User: The target is a chemotaxis protein from Bradyrhizobium, possibly just one domain of it.
Target sequence: MKASAPRFALAAMSLIAGIGPGIAAEPLEARDMLELAVLALKGDEATALEMFNRGHPAFRRGDLYVYCADANGKILAHGLPDLIGRDLAALKDKTGKEFGLQLLNEARWERIKVIGYYLPKPNASKEVYKEDYFTKVGKLTCGVGYYSTKDE
Starting minibinder: MSEEDRRLTEYYLRLLREASKIKNLDDFFAAIGEIASQAARKIKDPDVKAALREEIKAGVVEWLEAHR

Folding the sequences together gives this model.
Amino acid sequence: MKASAPRFALAAMSLIAGIGPGIAAEPLEARDMLELAVLALKGDEATALEMFNRGHPAFRRGDLYVYCADANGKILAHGLPDLIGRDLAALKDKTGKEFGLQLLNEARWERIKVIGYYLPKPNASKEVYKEDYFTKVGKLTCGVGYYSTKDE
Amino acid sequence: MSEEDRRLTEYYLRLLREASKIKNLDDFFAAIGEIASQAARKIKDPDVKAALREEIKAGVVEWLEAHR
């Protein structure tokens, strides 16, 4: 009964005071996916990475996908398959931004941060602006990005 | 909270309880991902969405602890 009741909903509502509802709806979908990915990684890291790369529906929806790199910057999972195995620290976008190095340097445990940069959508070649939520889990840097429809 | 958002919240909490009975990790996360996606799309009040999101995360944590 207590687990089925909305009592935690009331407490959770007070905890969301810092989120801008409506304004961040689509970015919140990317953040939600990352939070689930973190939980899956804590449960079984190898299985979670396999699910991300296989396109498991909890971790791939439309243009949303989970990516992770190890402590050395090696990309272990990505929605763009050609990036898997590459050095995240070496990646730059079309503006010259060293977004991969920034991801590795700025990721923190227990904290979700935001970064913007250009990258193609899955199955496309044109770089489109995206905003990633990203964090550190175990020794991994992981993120989920939301592609802007305005800069297609 | 609107009556529709209340009914949807009760529905998704029921689905979350059913998902908690799933033993396979792959199938569990498939159910969770679908619940989260539908709730985000169909619930209109942002505070209700956020509250349900926290319930979903708590349910996932409980499931992981129970299936270690």
Where does the binder sit?

Reply: Its second and third helices cover a mostly helical site. The target offers nonpolar L36, L39, A40, M51 and F59, bordered by acidic D32 and E35 and basic R54 and R61. All structures and binding changes here are computed, with nothing measured in a lab.

User: Would you expect the binder mutation R53L to help it engage the target?

Reply: Yes, it should help. In helix 3, arginine's salt bridge to target D32 gives way to leucine resting against the same residue. The pose shifts, and binder F29 reaches target M51. Nonpolar packing may be worth more here than charge pairing. This mutant becomes the incumbent.

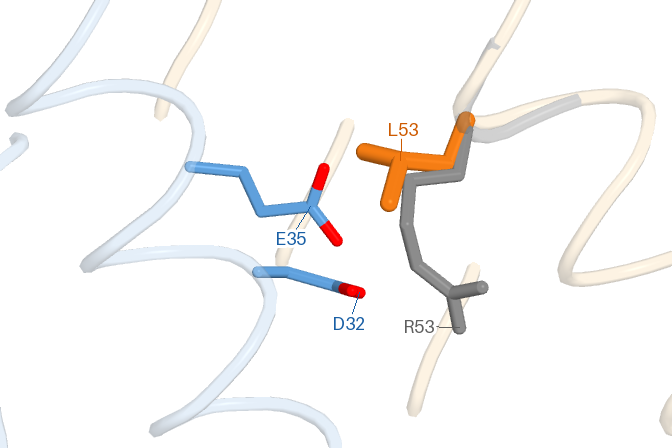
R53L beside target D32 and E35, with the old side chain gray, the new one orange and target residues blue. Here and below, any dashes link polar atoms that lie close in one sampled model; the description keeps to bonds found in a majority of the models.

User: Classify the predicted effect of L53T on binding as increased, decreased or unchanged.

Reply: Decreased. Leucine lies against target D32, whereas threonine only grazes D32 and E35. It is probably too short to fill the space, so leucine stays.

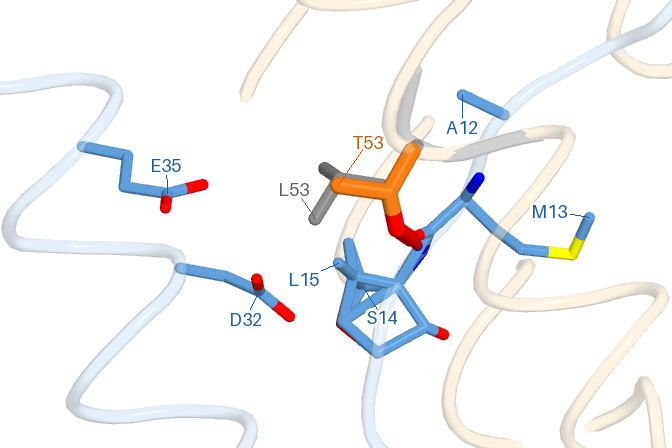
L53T with target D32, E35 and the stretch A12 to L15.

User: Does the R17V mutant lose affinity?

Reply: Yes, a loss is predicted. Arginine in helix 1 leans on target F8, outside the main site, and valine makes no lasting contact. Its shorter reach or weaker preference for helices could be responsible.

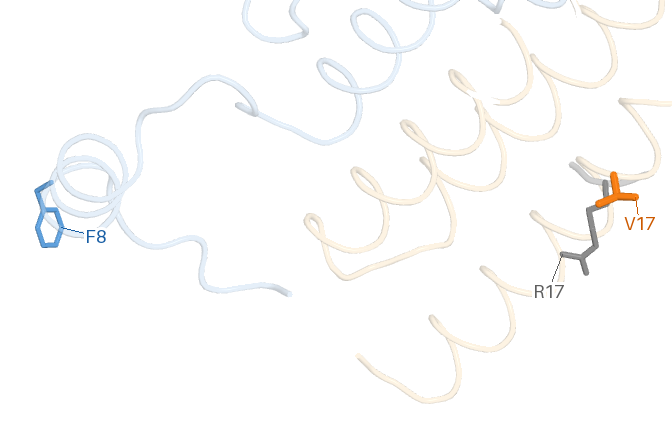
R17V with target F8.

User: Should E65D help engagement?

Reply: No, predicted engagement seems unaffected. Neither acid at this helix 3 position holds a contact with the target, and the incumbent stands.

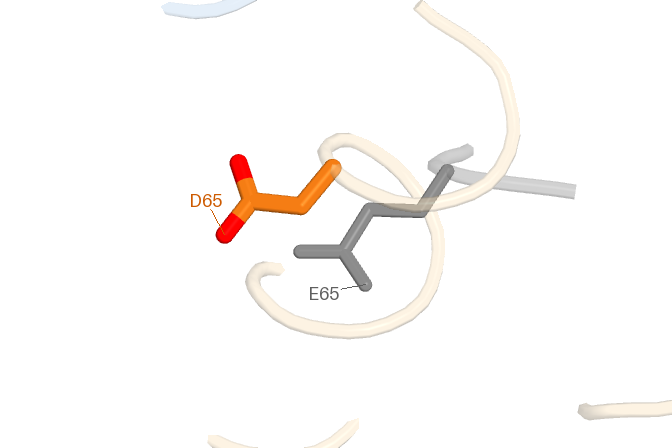
E65D, with no target residue close enough to draw.

User: How would you classify K57L?

Reply: Predicted binding is sharply decreased. Lysine in helix 3 lies along target E35 and L39 and forms a salt bridge with E35. The leucine mutant cannot be placed reliably, so its contacts are unknown. A branched, wholly nonpolar side chain may fit poorly at this partly polar spot.

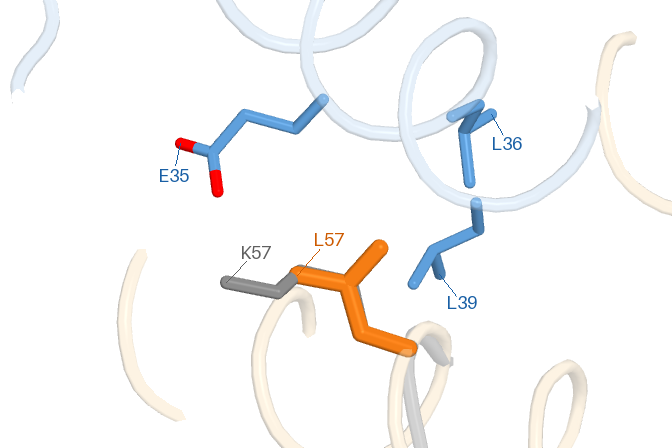
K57L laid onto the earlier pose, with target E35, L36 and L39.

User: Does R14N cost affinity?

Reply: No, modelled affinity is preserved. Arginine in helix 1 has no stable partner on the target, and asparagine merely brushes target F8. The mutation is not kept.

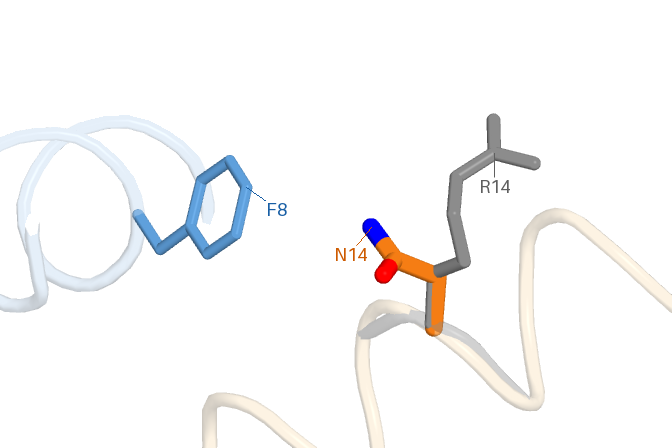
R14N with target F8.

User: Would you expect L25I to help?

Reply: No, it should make little difference. This helix 2 residue trades contact with target M51 for contact with T47. One nonpolar contact seems to replace another, and leucine stays.

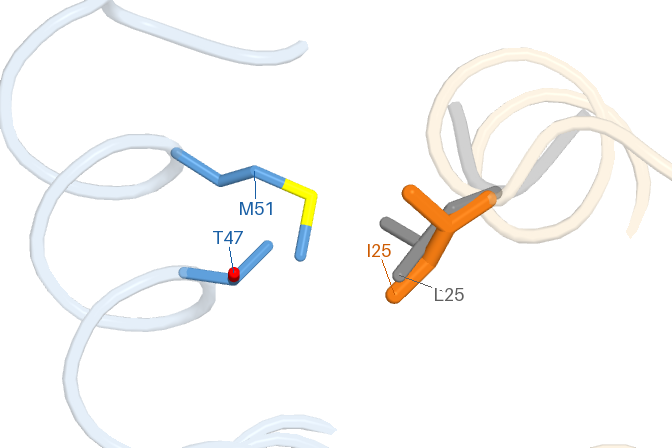
L25I with target T47 and M51.

User: Is binding increased, decreased or unchanged with H67Y?

Reply: Decreased, by prediction. Histidine at the end of helix 3 makes no lasting contact, and tyrosine only skims target G43 and D44. In the shifted pose, binder F29 loses target M51 and binder K57 loses target L39, which may account for the drop.

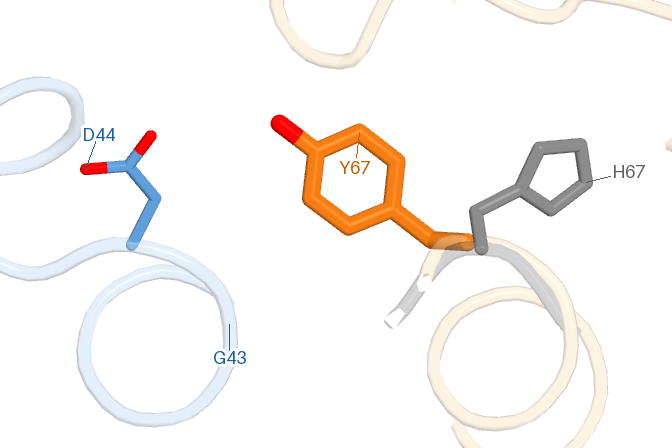
H67Y with target G43 and D44.

User: Does the L64D mutant lose affinity?

Reply: No, predicted affinity holds. Leucine in helix 3 covers target L39 and G43, while aspartate hardly reaches G43. Binder V61 also leaves target L39, but binder A40 and R68 pick up target E29 and G43, respectively, perhaps compensating. The incumbent stands.

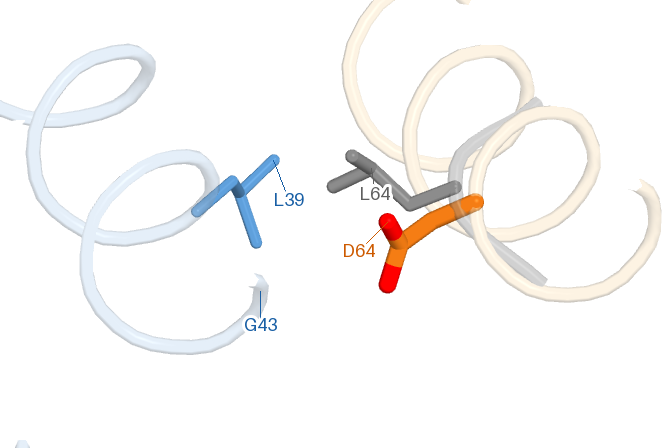
L64D with target L39 and G43.

User: Would E34L help engagement?

Reply: No, it should hinder it severely. Glutamate in helix 2 forms a salt bridge with target R61, and leucine finds no steady partner. Binder F29 and K57 also lose target M51 and L39, respectively, suggesting that the charge pair helps position the whole binder.

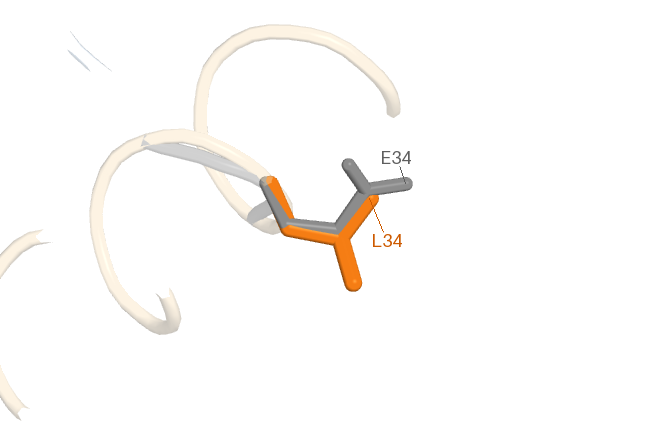
E34L, with no target residue close enough to draw.

User: Classify the effect of K21I.

Reply: Predicted binding is decreased. Neither lysine nor isoleucine at this helix 1 position keeps hold of the target, so the contacts do not explain it. Lysine stays.

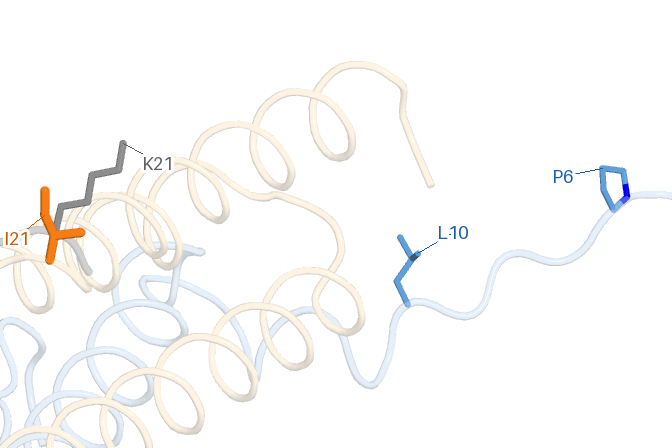
K21I with target P6 and L10.

User: Does F29W cost affinity?

Reply: No, it is predicted to gain affinity. Phenylalanine in helix 2 contacts target A40, M51 and F59. Tryptophan keeps those and adds L36 and A58, although binder L25 slips off target M51. The larger ring probably fills this hydrophobic patch more completely. R53L+F29W becomes the incumbent.

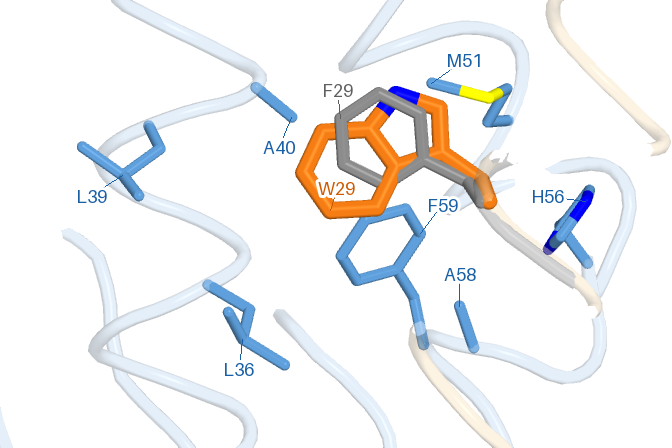
F29W among target L36, A40, M51, A58 and F59.

User: With W29 present, would you expect L25I to help?

Reply: No, modelled engagement seems unaffected. Leucine and isoleucine both just graze target T47, so the position now looks peripheral. Leucine stays.

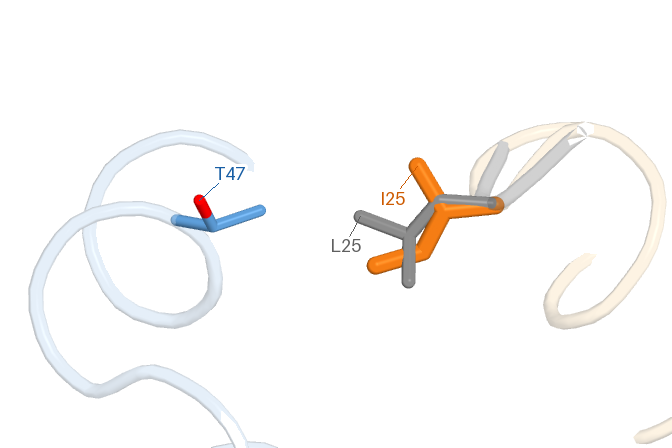
L25I with target T47.

User: Where does D26E fall: increased, decreased or unchanged?

Reply: Unchanged, in the predictions. Both acids at this helix 2 position form a salt bridge with target R54 and a hydrogen bond involving backbone with target H56. Glutamate gives up packing against H56 and nears the like-charged target E50, apparently at little cost. Aspartate stays.

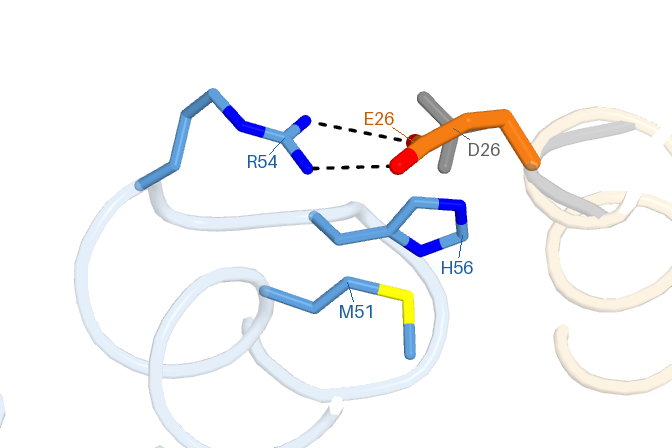
D26E with target M51, R54 and H56.

User: Does the L53F mutant lose affinity?

Reply: No, computed affinity is preserved. Phenylalanine extends leucine's contact with target D32 to E35 and L36, and binder L64 settles against target L39. The extra contacts bring no clear gain, so leucine seems large enough and is retained.

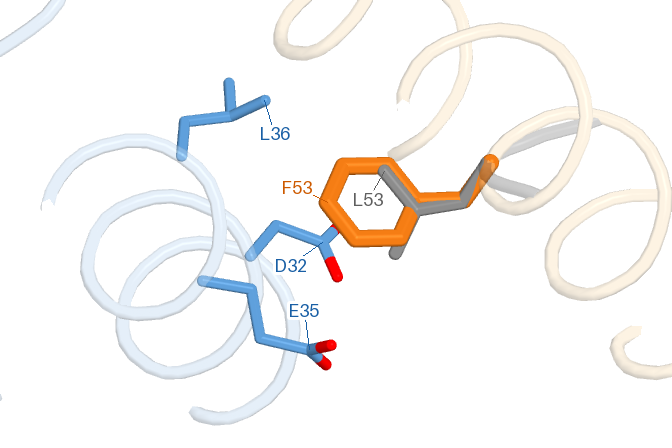
L53F with target D32, E35 and L36.

User: Should the binder's A40S help engagement?

Reply: No, it should be about neutral. Alanine and serine in helix 2 both sit against target E29, and the hydroxyl adds no evident hydrogen bond. Alanine stays.

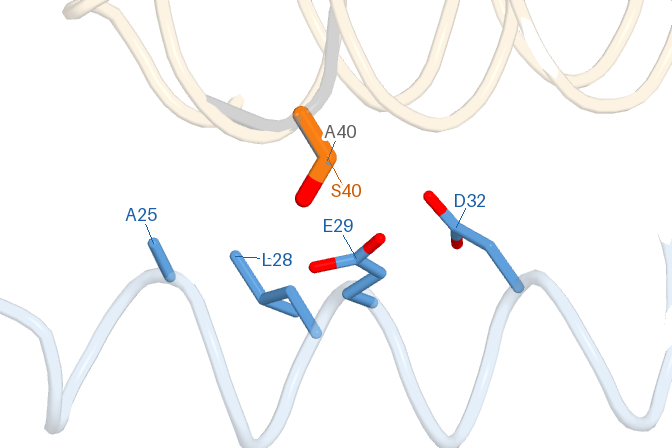
A40S with target A25, L28, E29 and D32.

User: Classify the effect of W29V.

Reply: Predicted binding is greatly decreased. Tryptophan spans target L36, A40, M51, A58 and F59, while the valine mutant has no trustworthy placement. Valine is hydrophobic but probably far too small for this patch, so tryptophan stays.

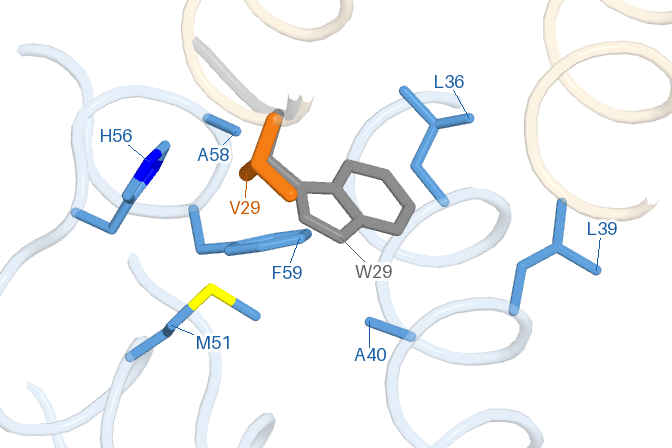
W29V laid onto the earlier pose, with target L36, A40, M51, A58 and F59.

User: Does K57E cost affinity?

Reply: No, predicted affinity is preserved. Glutamate still rests on target L39, but the salt bridge with target E35 becomes a meeting of like charges. The shifted pose relieves a similar pairing between binder E54 and target E35 and brings binder A40 onto target L28, possibly compensating. The bridge thus looks dispensable, and a flexible side chain with a polar tip may be what leucine lacks. The incumbent stands.

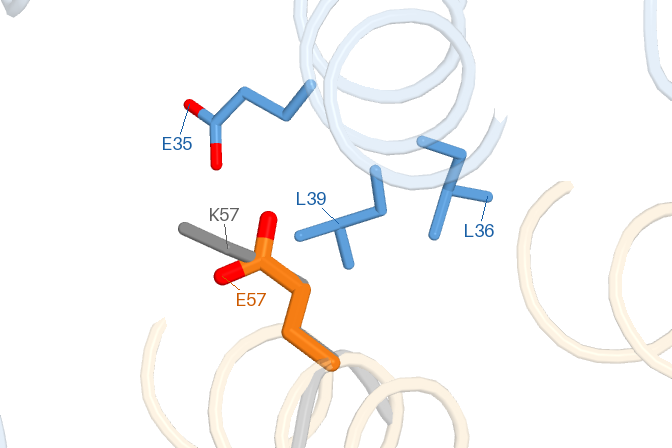
K57E with target E35, L36 and L39.

User: Which design comes out best overall?

Reply: R53L+F29W, which has a confidently modelled interface and is predicted to bind far better than the start.
Final sequence: MSEEDRRLTEYYLRLLREASKIKNLDDFWAAIGEIASQAARKIKDPDVKAALLEEIKAGVVEWLEAHR

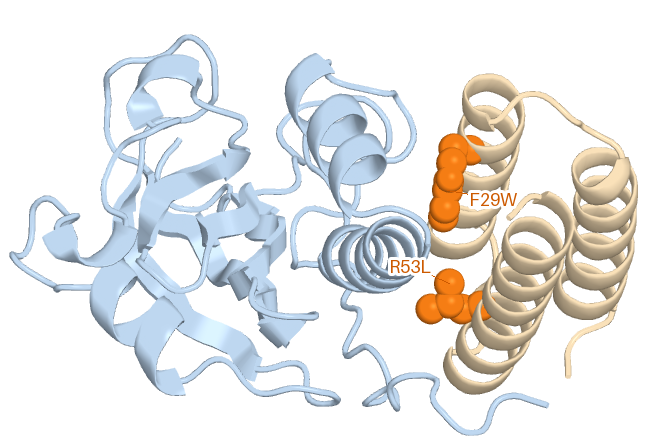
The final complex, with the target pale blue, the binder pale orange and the side chains that differ from the start as orange spheres.

User: What does this target want from a binder?

Reply: The predictions favor a large aromatic at binder position 29, with tryptophan the best tried, on the patch around target M51 and F59. They favor a sizeable nonpolar residue, leucine or phenylalanine, at 53 against target D32, and glutamate at 34 facing target R61. Position 57 accepts lysine or glutamate beside target E35 and L39, and either acid serves at 26 opposite target R54. Binder I32 on target L36, and binder V60 and V61 on target L39, add nonpolar contacts whose importance is untested.

The predictions argue most strongly against valine at 29 and leucine at 34 or 57. They also disfavor threonine at 53, and R17V, K21I and H67Y outside the core of the interface. Binder positions 14, 25, 40, 64 and 65 tolerate the substitutions tried but show no predicted gain from them.